User: An isoleucine on a target loop has all three CDRs of a nanobody resting against it. The target is the PRC barrel domain of ribosome maturation factor RimM from Syntrophus aciditrophicus.

Target sequence: GDEYYWRDLMGLQVVTEEGRFLGRIESIFPTGSNDVYVCAGGSREILLPAISDVILKIDLDKKEMVVRLLPGL

Starting nanobody: ELQLVESGGGLVQAGGSLTVSCAASGFTVSNVDTHWSRQAPGKERELVATILGSSIKMYADTVKGRFTISRDNAKNTLYLQMNSLKPEDTAMYYCARRNPSTVYGWYWGQGTQVTVSG

How do the two meet?

Model: That residue is the target's Ile51, touched by the binder's Asp33, Leu52 and Arg98. In a second patch, the binder's Lys57 and Tyr59 pair backbone to backbone with the target strand around Tyr4. Numbers run sequentially along each chain and follow no antibody scheme. Every structure and binding effect here is computed rather than measured.

User: The first trial puts asparagine in place of the binder's Ser54, a CDR2 residue with no lasting target contact. Would you call the result a stronger or weaker binder?

Model: Stronger, by prediction, so it becomes the incumbent, the best design so far and the base for further edits. Asn54 hydrogen bonds to the backbone of the target's Ile55, probably because it reaches farther than serine. The binder's His35 meanwhile loses its bond to the target's Ser33 backbone.

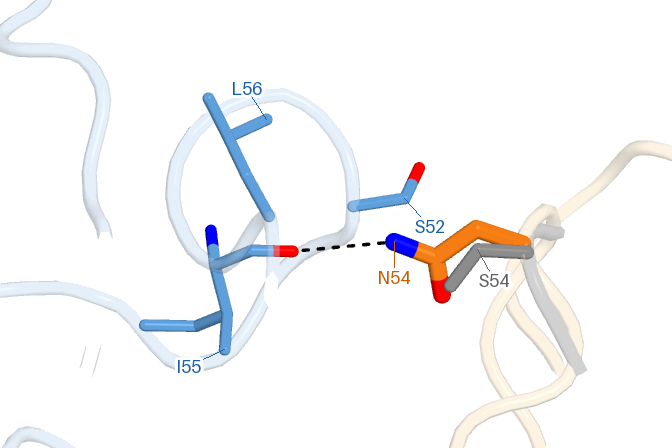
Asparagine (orange) in place of Ser54 (gray), with the target's Ser52, Ile55 and Leu56 in blue. Here and below, any dashes link polar atoms that lie close in one sampled model; the text goes by what most predictions agree on, which may be fewer bonds.

User: Arg98 in CDR3 lies against the target's Ile51 and forms a salt bridge with its Asp53. Is leucine in place of Arg98 bad news for binding?

Model: Yes, predicted binding weakens. Leucine keeps the Ile51 contact but cannot pair with Asp53, and the binder's Val103 and Tyr104 lose contacts too. Nonpolar packing alone seems insufficient here.

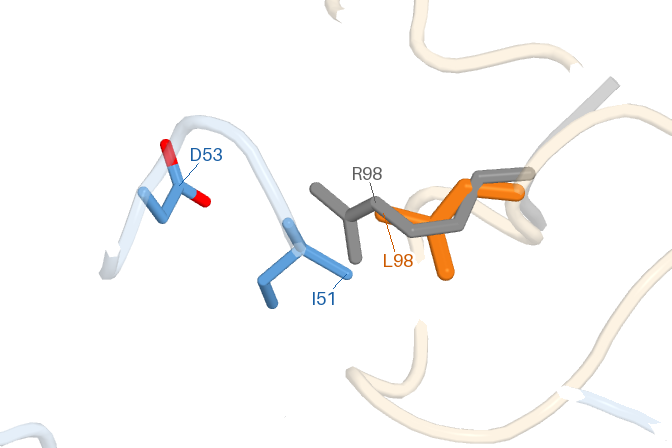
Leucine in place of Arg98, with the target's Ile51 and Asp53.

User: Asp33 in CDR1 touches the target's Ile51 and Ser52, hydrogen bonding to that serine's backbone and side chain. Weaker or stronger: the binder with methionine in place of Asp33?

Model: Far weaker, as modelled. No reliable bound arrangement emerges, so there are no new contacts to read. Methionine presumably cannot stand in for a carboxylate that accepts hydrogen bonds.

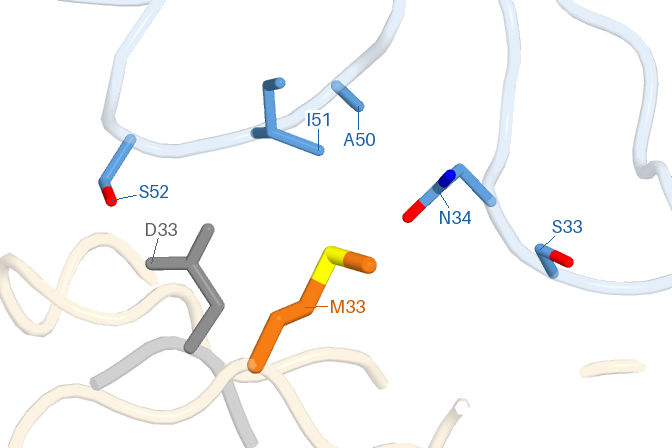
Methionine in place of Asp33, with the target's Ser33, Asn34, Ile51 and Ser52.

User: Gly53 in CDR2 only grazes the target's Ser52. With histidine in place of Gly53, would the complex be more or less stable?

Model: Much less stable in the prediction. Histidine also just grazes Ser52, while the binder's Ala60 gains contact with the target's Trp6 and the binder's Tyr104 loses its backbone bond to the target's Ser33. These shifts hardly explain so large a drop. The loop may need glycine's small size or backbone freedom.

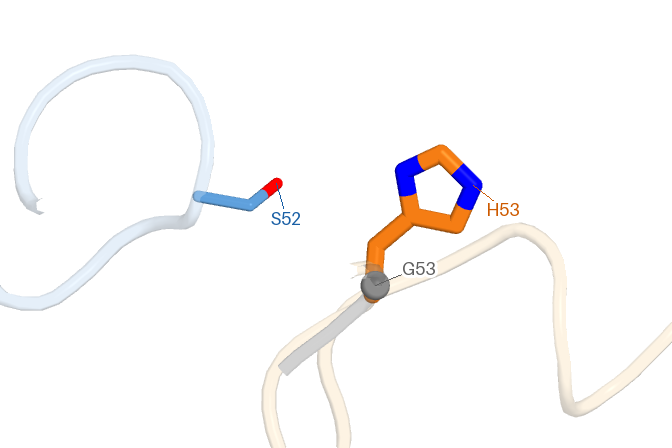
Histidine in place of Gly53, with the target's Ser52.

User: Trp106 in CDR3 covers the target's Ser33 and Asn34 and hydrogen bonds to the latter. Estimate whether tyrosine in place of Trp106 improves, impairs or maintains binding.

Model: It is expected to improve binding, and the edit joins Asn54 in the incumbent. Tyrosine makes the same contacts, and the binder's Val103 now reaches the target's Ile51. The smaller ring may let CDR3 settle more closely.

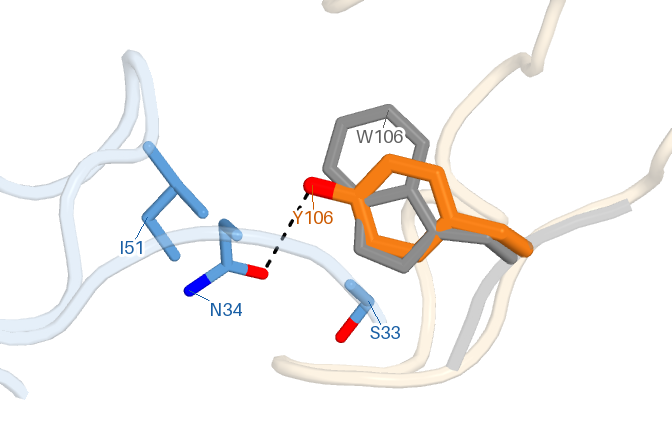
Tyrosine in place of Trp106, with the target's Ser33, Asn34 and Ile51.

User: Consider tyrosine in place of the binder's Arg98, the partner of the target's Ile51 and Asp53. Is that variant worse at binding than the incumbent?

Model: Yes, it is predicted to be worse. The ring rests on Ile51, but the salt bridge is gone, and the binder's Val103 and Asp61 lose contacts. A large polar side chain apparently does not replace the positive charge.

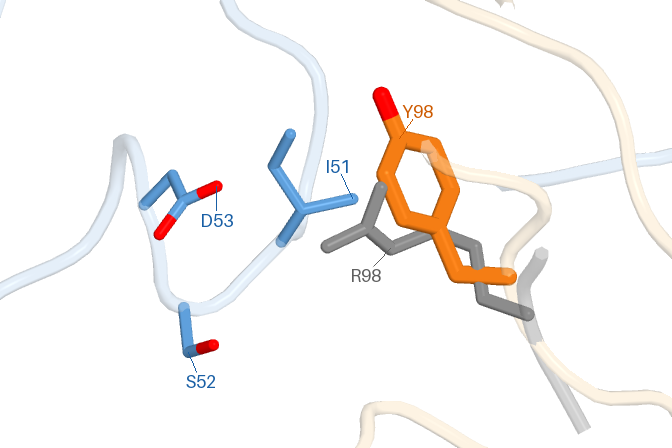
Tyrosine in place of Arg98, with the target's Ile51, Ser52 and Asp53.

User: His35 in CDR1 now only brushes the target's Ser33. With leucine in place of His35, would you call the binder stronger or weaker?

Model: Neither; predicted binding is comparable, and His35 stays. Leucine sits more firmly against Ser33, and the binder's Met58 meets the target's Tyr37. Added contacts need not bring an advantage.

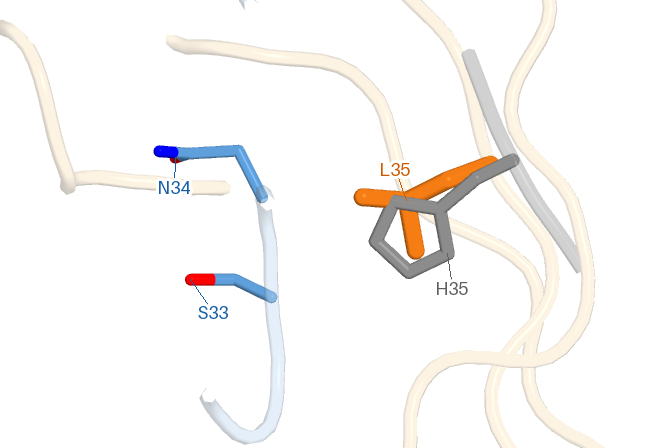
Leucine in place of His35, with the target's Ser33 and Asn34.

User: The binder's Asp33 bonds to the target's Ser52 but also lies near a like charge, the target's Asp53. Is isoleucine in place of Asp33 bad news for binding?

Model: Yes, very bad news in the prediction, which gives no trustworthy placement of the binder. Any relief from charge repulsion seems to be outweighed by losing the hydrogen bonds.

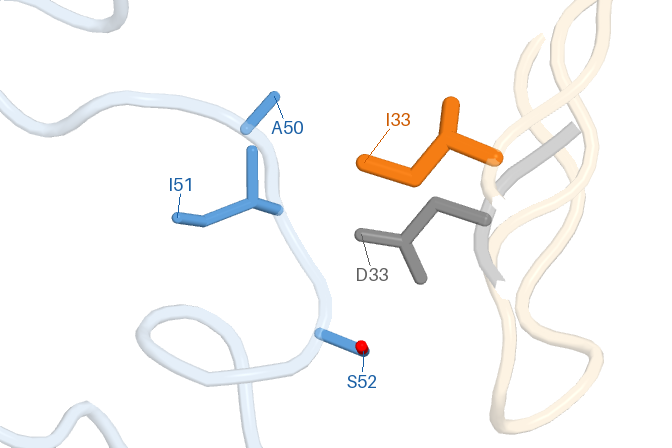
Isoleucine in place of Asp33, with the target's Ala50, Ile51 and Ser52.

User: Met58 in CDR2 lightly touches the target's Tyr4, Tyr37 and Ala50. Weaker or stronger: the binder with leucine in place of Met58?

Model: Stronger, as computed, and Leu58 is carried forward. It nestles against Tyr4, although the binder's Tyr104 loses its backbone bond to the target's Ser33. A branched, less flexible side chain may suit this largely nonpolar patch better than methionine.

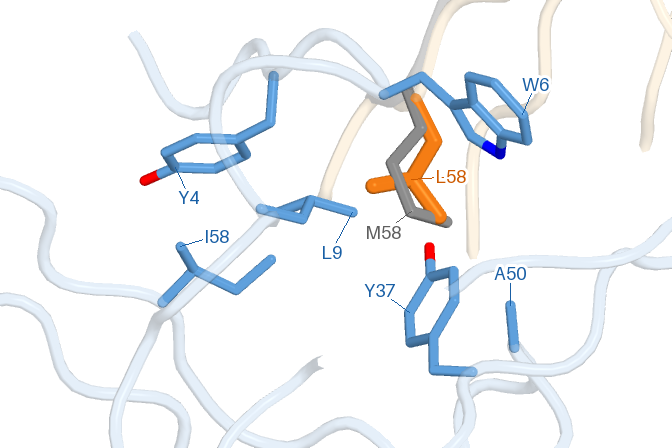
Leucine in place of Met58, with the target's Tyr4, Trp6, Tyr37 and Ala50.

User: Tyr104 in CDR3 spreads over the target's Thr31, Asn34, Val36 and Pro49. With threonine in place of Tyr104, would the complex be more or less stable?

Model: Less stable, by prediction. Threonine merely skims the target's Ser33 and Asn34, and the binder's Val103 leaves the target's Ile51. It is probably too short to cover the surface the ring spans.

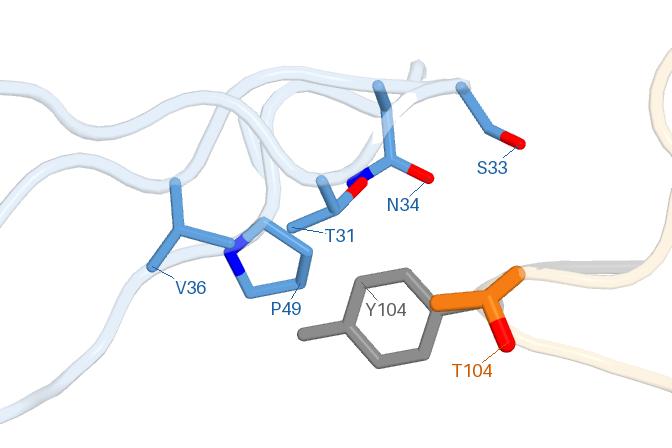
Threonine in place of Tyr104, with the target's Thr31, Asn34, Val36 and Pro49.

User: The binder's Tyr106 rests on the target's Ser33 and Asn34, with a hydrogen bond to Asn34. Estimate whether threonine in place of Tyr106 improves, impairs or maintains binding.

Model: It is expected to impair binding. Only a faint touch on Ser33 remains. The binder's Tyr104 regains its backbone bond to that serine, but Val103 again parts from the target's Ile51. Lost packing, the lost bond to Asn34, or both could be responsible.

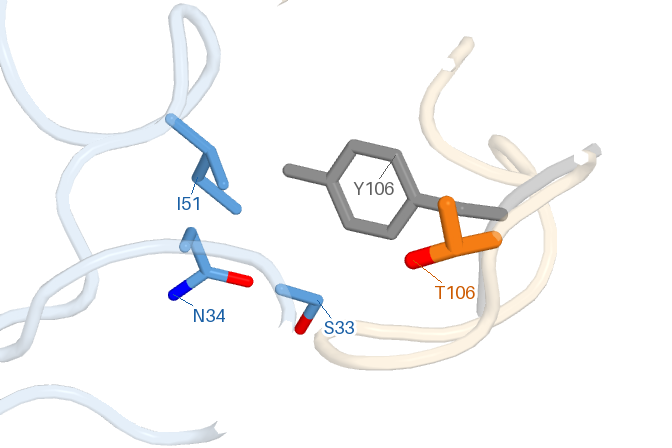
Threonine in place of Tyr106, with the target's Ser33, Asn34 and Ile51.

User: The binder's Leu58 sits against the target's Tyr4. Is the variant with isoleucine in place of Leu58 worse at binding than the incumbent?

Model: No, it is predicted to be equivalent, and leucine stays. Isoleucine makes only glancing contact with the target's Tyr4, Trp6, Leu9 and Tyr37. This suggests that a branched nonpolar shape matters more than close packing on Tyr4 itself.

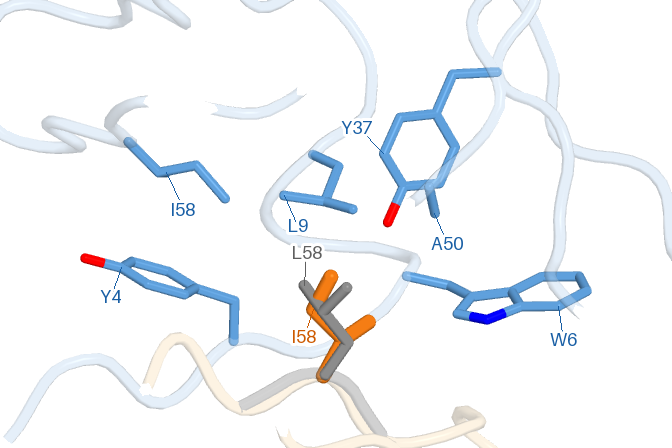
Isoleucine in place of Leu58, with the target's Tyr4, Trp6, Leu9 and Tyr37.

User: Ser55 in CDR2 scarcely reaches the target's Asp2. With glycine in place of Ser55, would you call the binder stronger or weaker?

Model: Neither, as modelled, so the incumbent stands. Glycine has the same marginal contact, and the serine hydroxyl appears to contribute little.

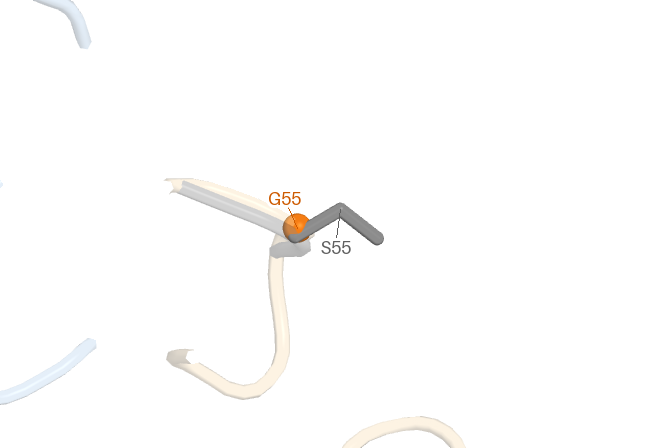
Glycine in place of Ser55, with no target residue near enough to draw.

User: Is leucine in place of the binder's Tyr106, which covers the target's Ser33 and bonds to its Asn34, bad news for binding?

Model: No, the prediction is neither good nor bad, and tyrosine stays. Leucine holds on to Ser33 but gives up Asn34, while the binder's Tyr104 gains packing and a backbone bond with Ser33. Set beside threonine, this suggests the bond to Asn34 is dispensable if enough bulk remains, perhaps with help from Tyr104.

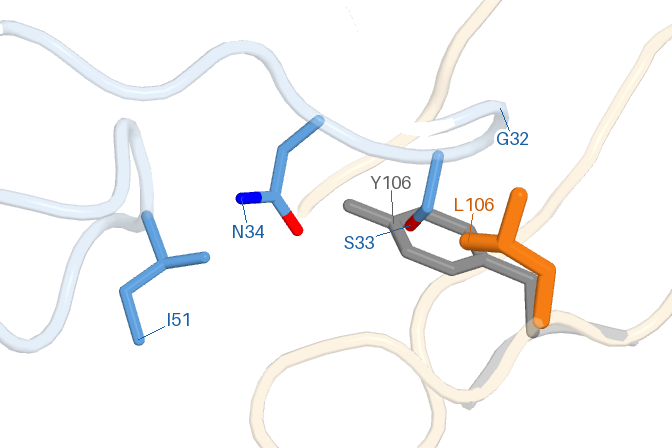
Leucine in place of Tyr106, with the target's Gly32, Ser33, Asn34 and Ile51.

User: Weaker or stronger: the binder with threonine in place of Arg98, which leans on the target's Ile51 and pairs with its Asp53?

Model: Weaker, by prediction. Threonine only brushes the target's Ser33, Asn34 and Ile51. The binder's His35, Asn99 and Pro100 gain contacts, while its Val103 and Tyr104 lose some. Leucine, tyrosine and threonine all remove the salt bridge and loosen Val103, so arginine may both supply charge and support CDR3.

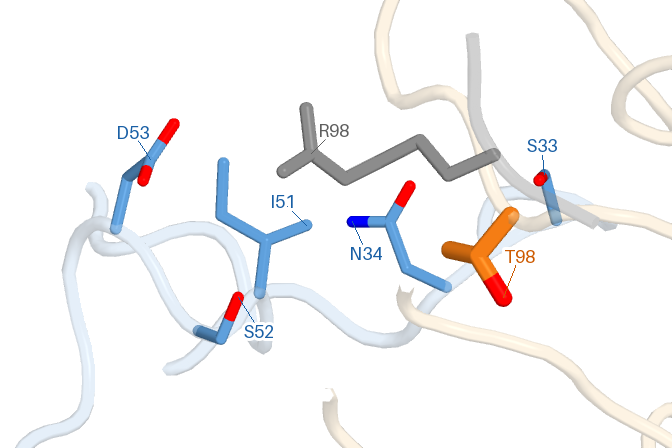
Threonine in place of Arg98, with the target's Ser33, Asn34, Ile51 and Asp53.

User: With asparagine in place of the binder's Asp33, the hydrogen bond partner of the target's Ser52, would the complex be more or less stable?

Model: Far less stable, as computed, with no dependable structure for the complex. Asparagine is nearly the same shape, but it is neutral and swaps an accepting oxygen for a donor group. That points to a need for the carboxylate itself.

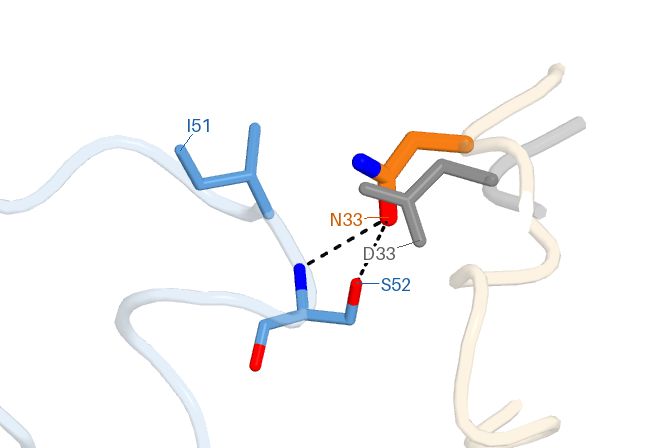
Asparagine in place of Asp33, with the target's Ile51 and Ser52.

User: Estimate whether histidine in place of the binder's Asp33, at that same contact with the target's Ile51 and Ser52, improves, impairs or maintains binding.

Model: It is expected to impair binding severely, and the binder's position is again uncertain. Histidine can hydrogen bond, but its ring probably cannot reproduce aspartate's grip on both the backbone and hydroxyl of Ser52.

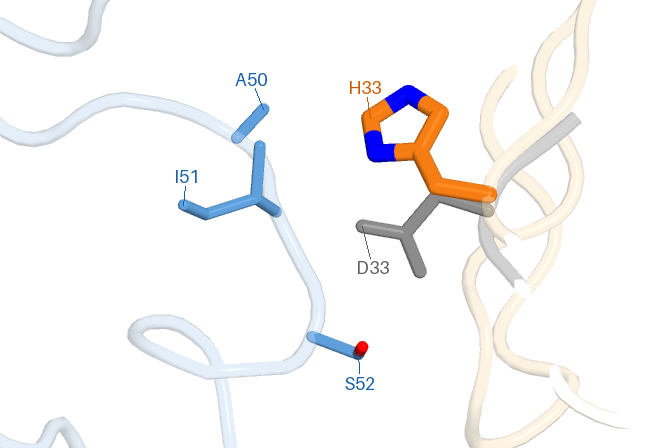
Histidine in place of Asp33, with the target's Ala50, Ile51 and Ser52.

User: Val103 in CDR3 lies on the target's Pro49 and Ile51. Is the variant with isoleucine in place of Val103 worse at binding than the incumbent?

Model: No, predicted binding is equivalent, and valine stays. Isoleucine touches the same residues, so its extra carbon seems to fit without adding anything.

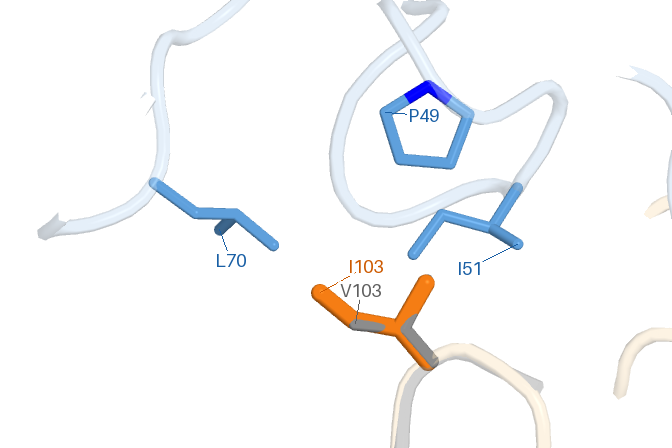
Isoleucine in place of Val103, with the target's Pro49, Ile51 and Leu70.

User: Val29 in CDR1 has no consistent contact with the target. With leucine in place of Val29, would you call the binder stronger or weaker?

Model: Neither; modelled binding is comparable, and the incumbent stands. Leucine does not engage the target either, which probably explains the indifference.

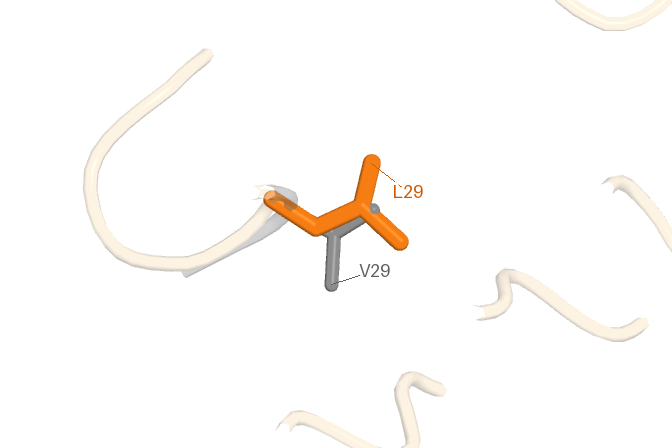
Leucine in place of Val29, with no target residue near enough to draw.

User: Which design comes out best overall?

Model: The one with asparagine in place of Ser54, leucine in place of Met58 and tyrosine in place of Trp106. It is predicted to bind far better than the start, and its interface is modelled with confidence.

Final nanobody: ELQLVESGGGLVQAGGSLTVSCAASGFTVSNVDTHWSRQAPGKERELVATILGNSIKLYADTVKGRFTISRDNAKNTLYLQMNSLKPEDTAMYYCARRNPSTVYGYYWGQGTQVTVSG

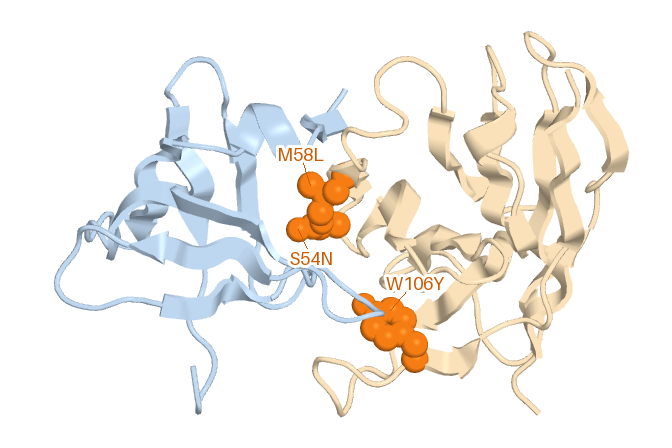
The whole final complex, with the target pale blue, the binder pale orange and the side chains that differ from the start as orange spheres.

User: What does this target want from a binder?

Model: At the target loop from Ile51 to Asp53, the predictions favor specific polar partners: the binder's Asp33 for hydrogen bonds and Arg98 for a salt bridge. Nearby, they favor the binder's Asn54 reaching the target's Ile55 backbone.

Along the target's Tyr4 strand, they favor leucine or isoleucine at binder position 58. The flanking Lys57 and Tyr59 supply backbone pairing, and framework Asp61 meets the target's Trp6 and Arg7, though no trial tests those three.

In CDR3, they favor valine or isoleucine at 103, a broad side chain such as tyrosine at 104, and tyrosine or leucine at 106. They argue against shrinking 104 or 106 to threonine or removing the charge at 98, and most strongly against replacing the binder's Asp33 or putting histidine in place of its Gly53.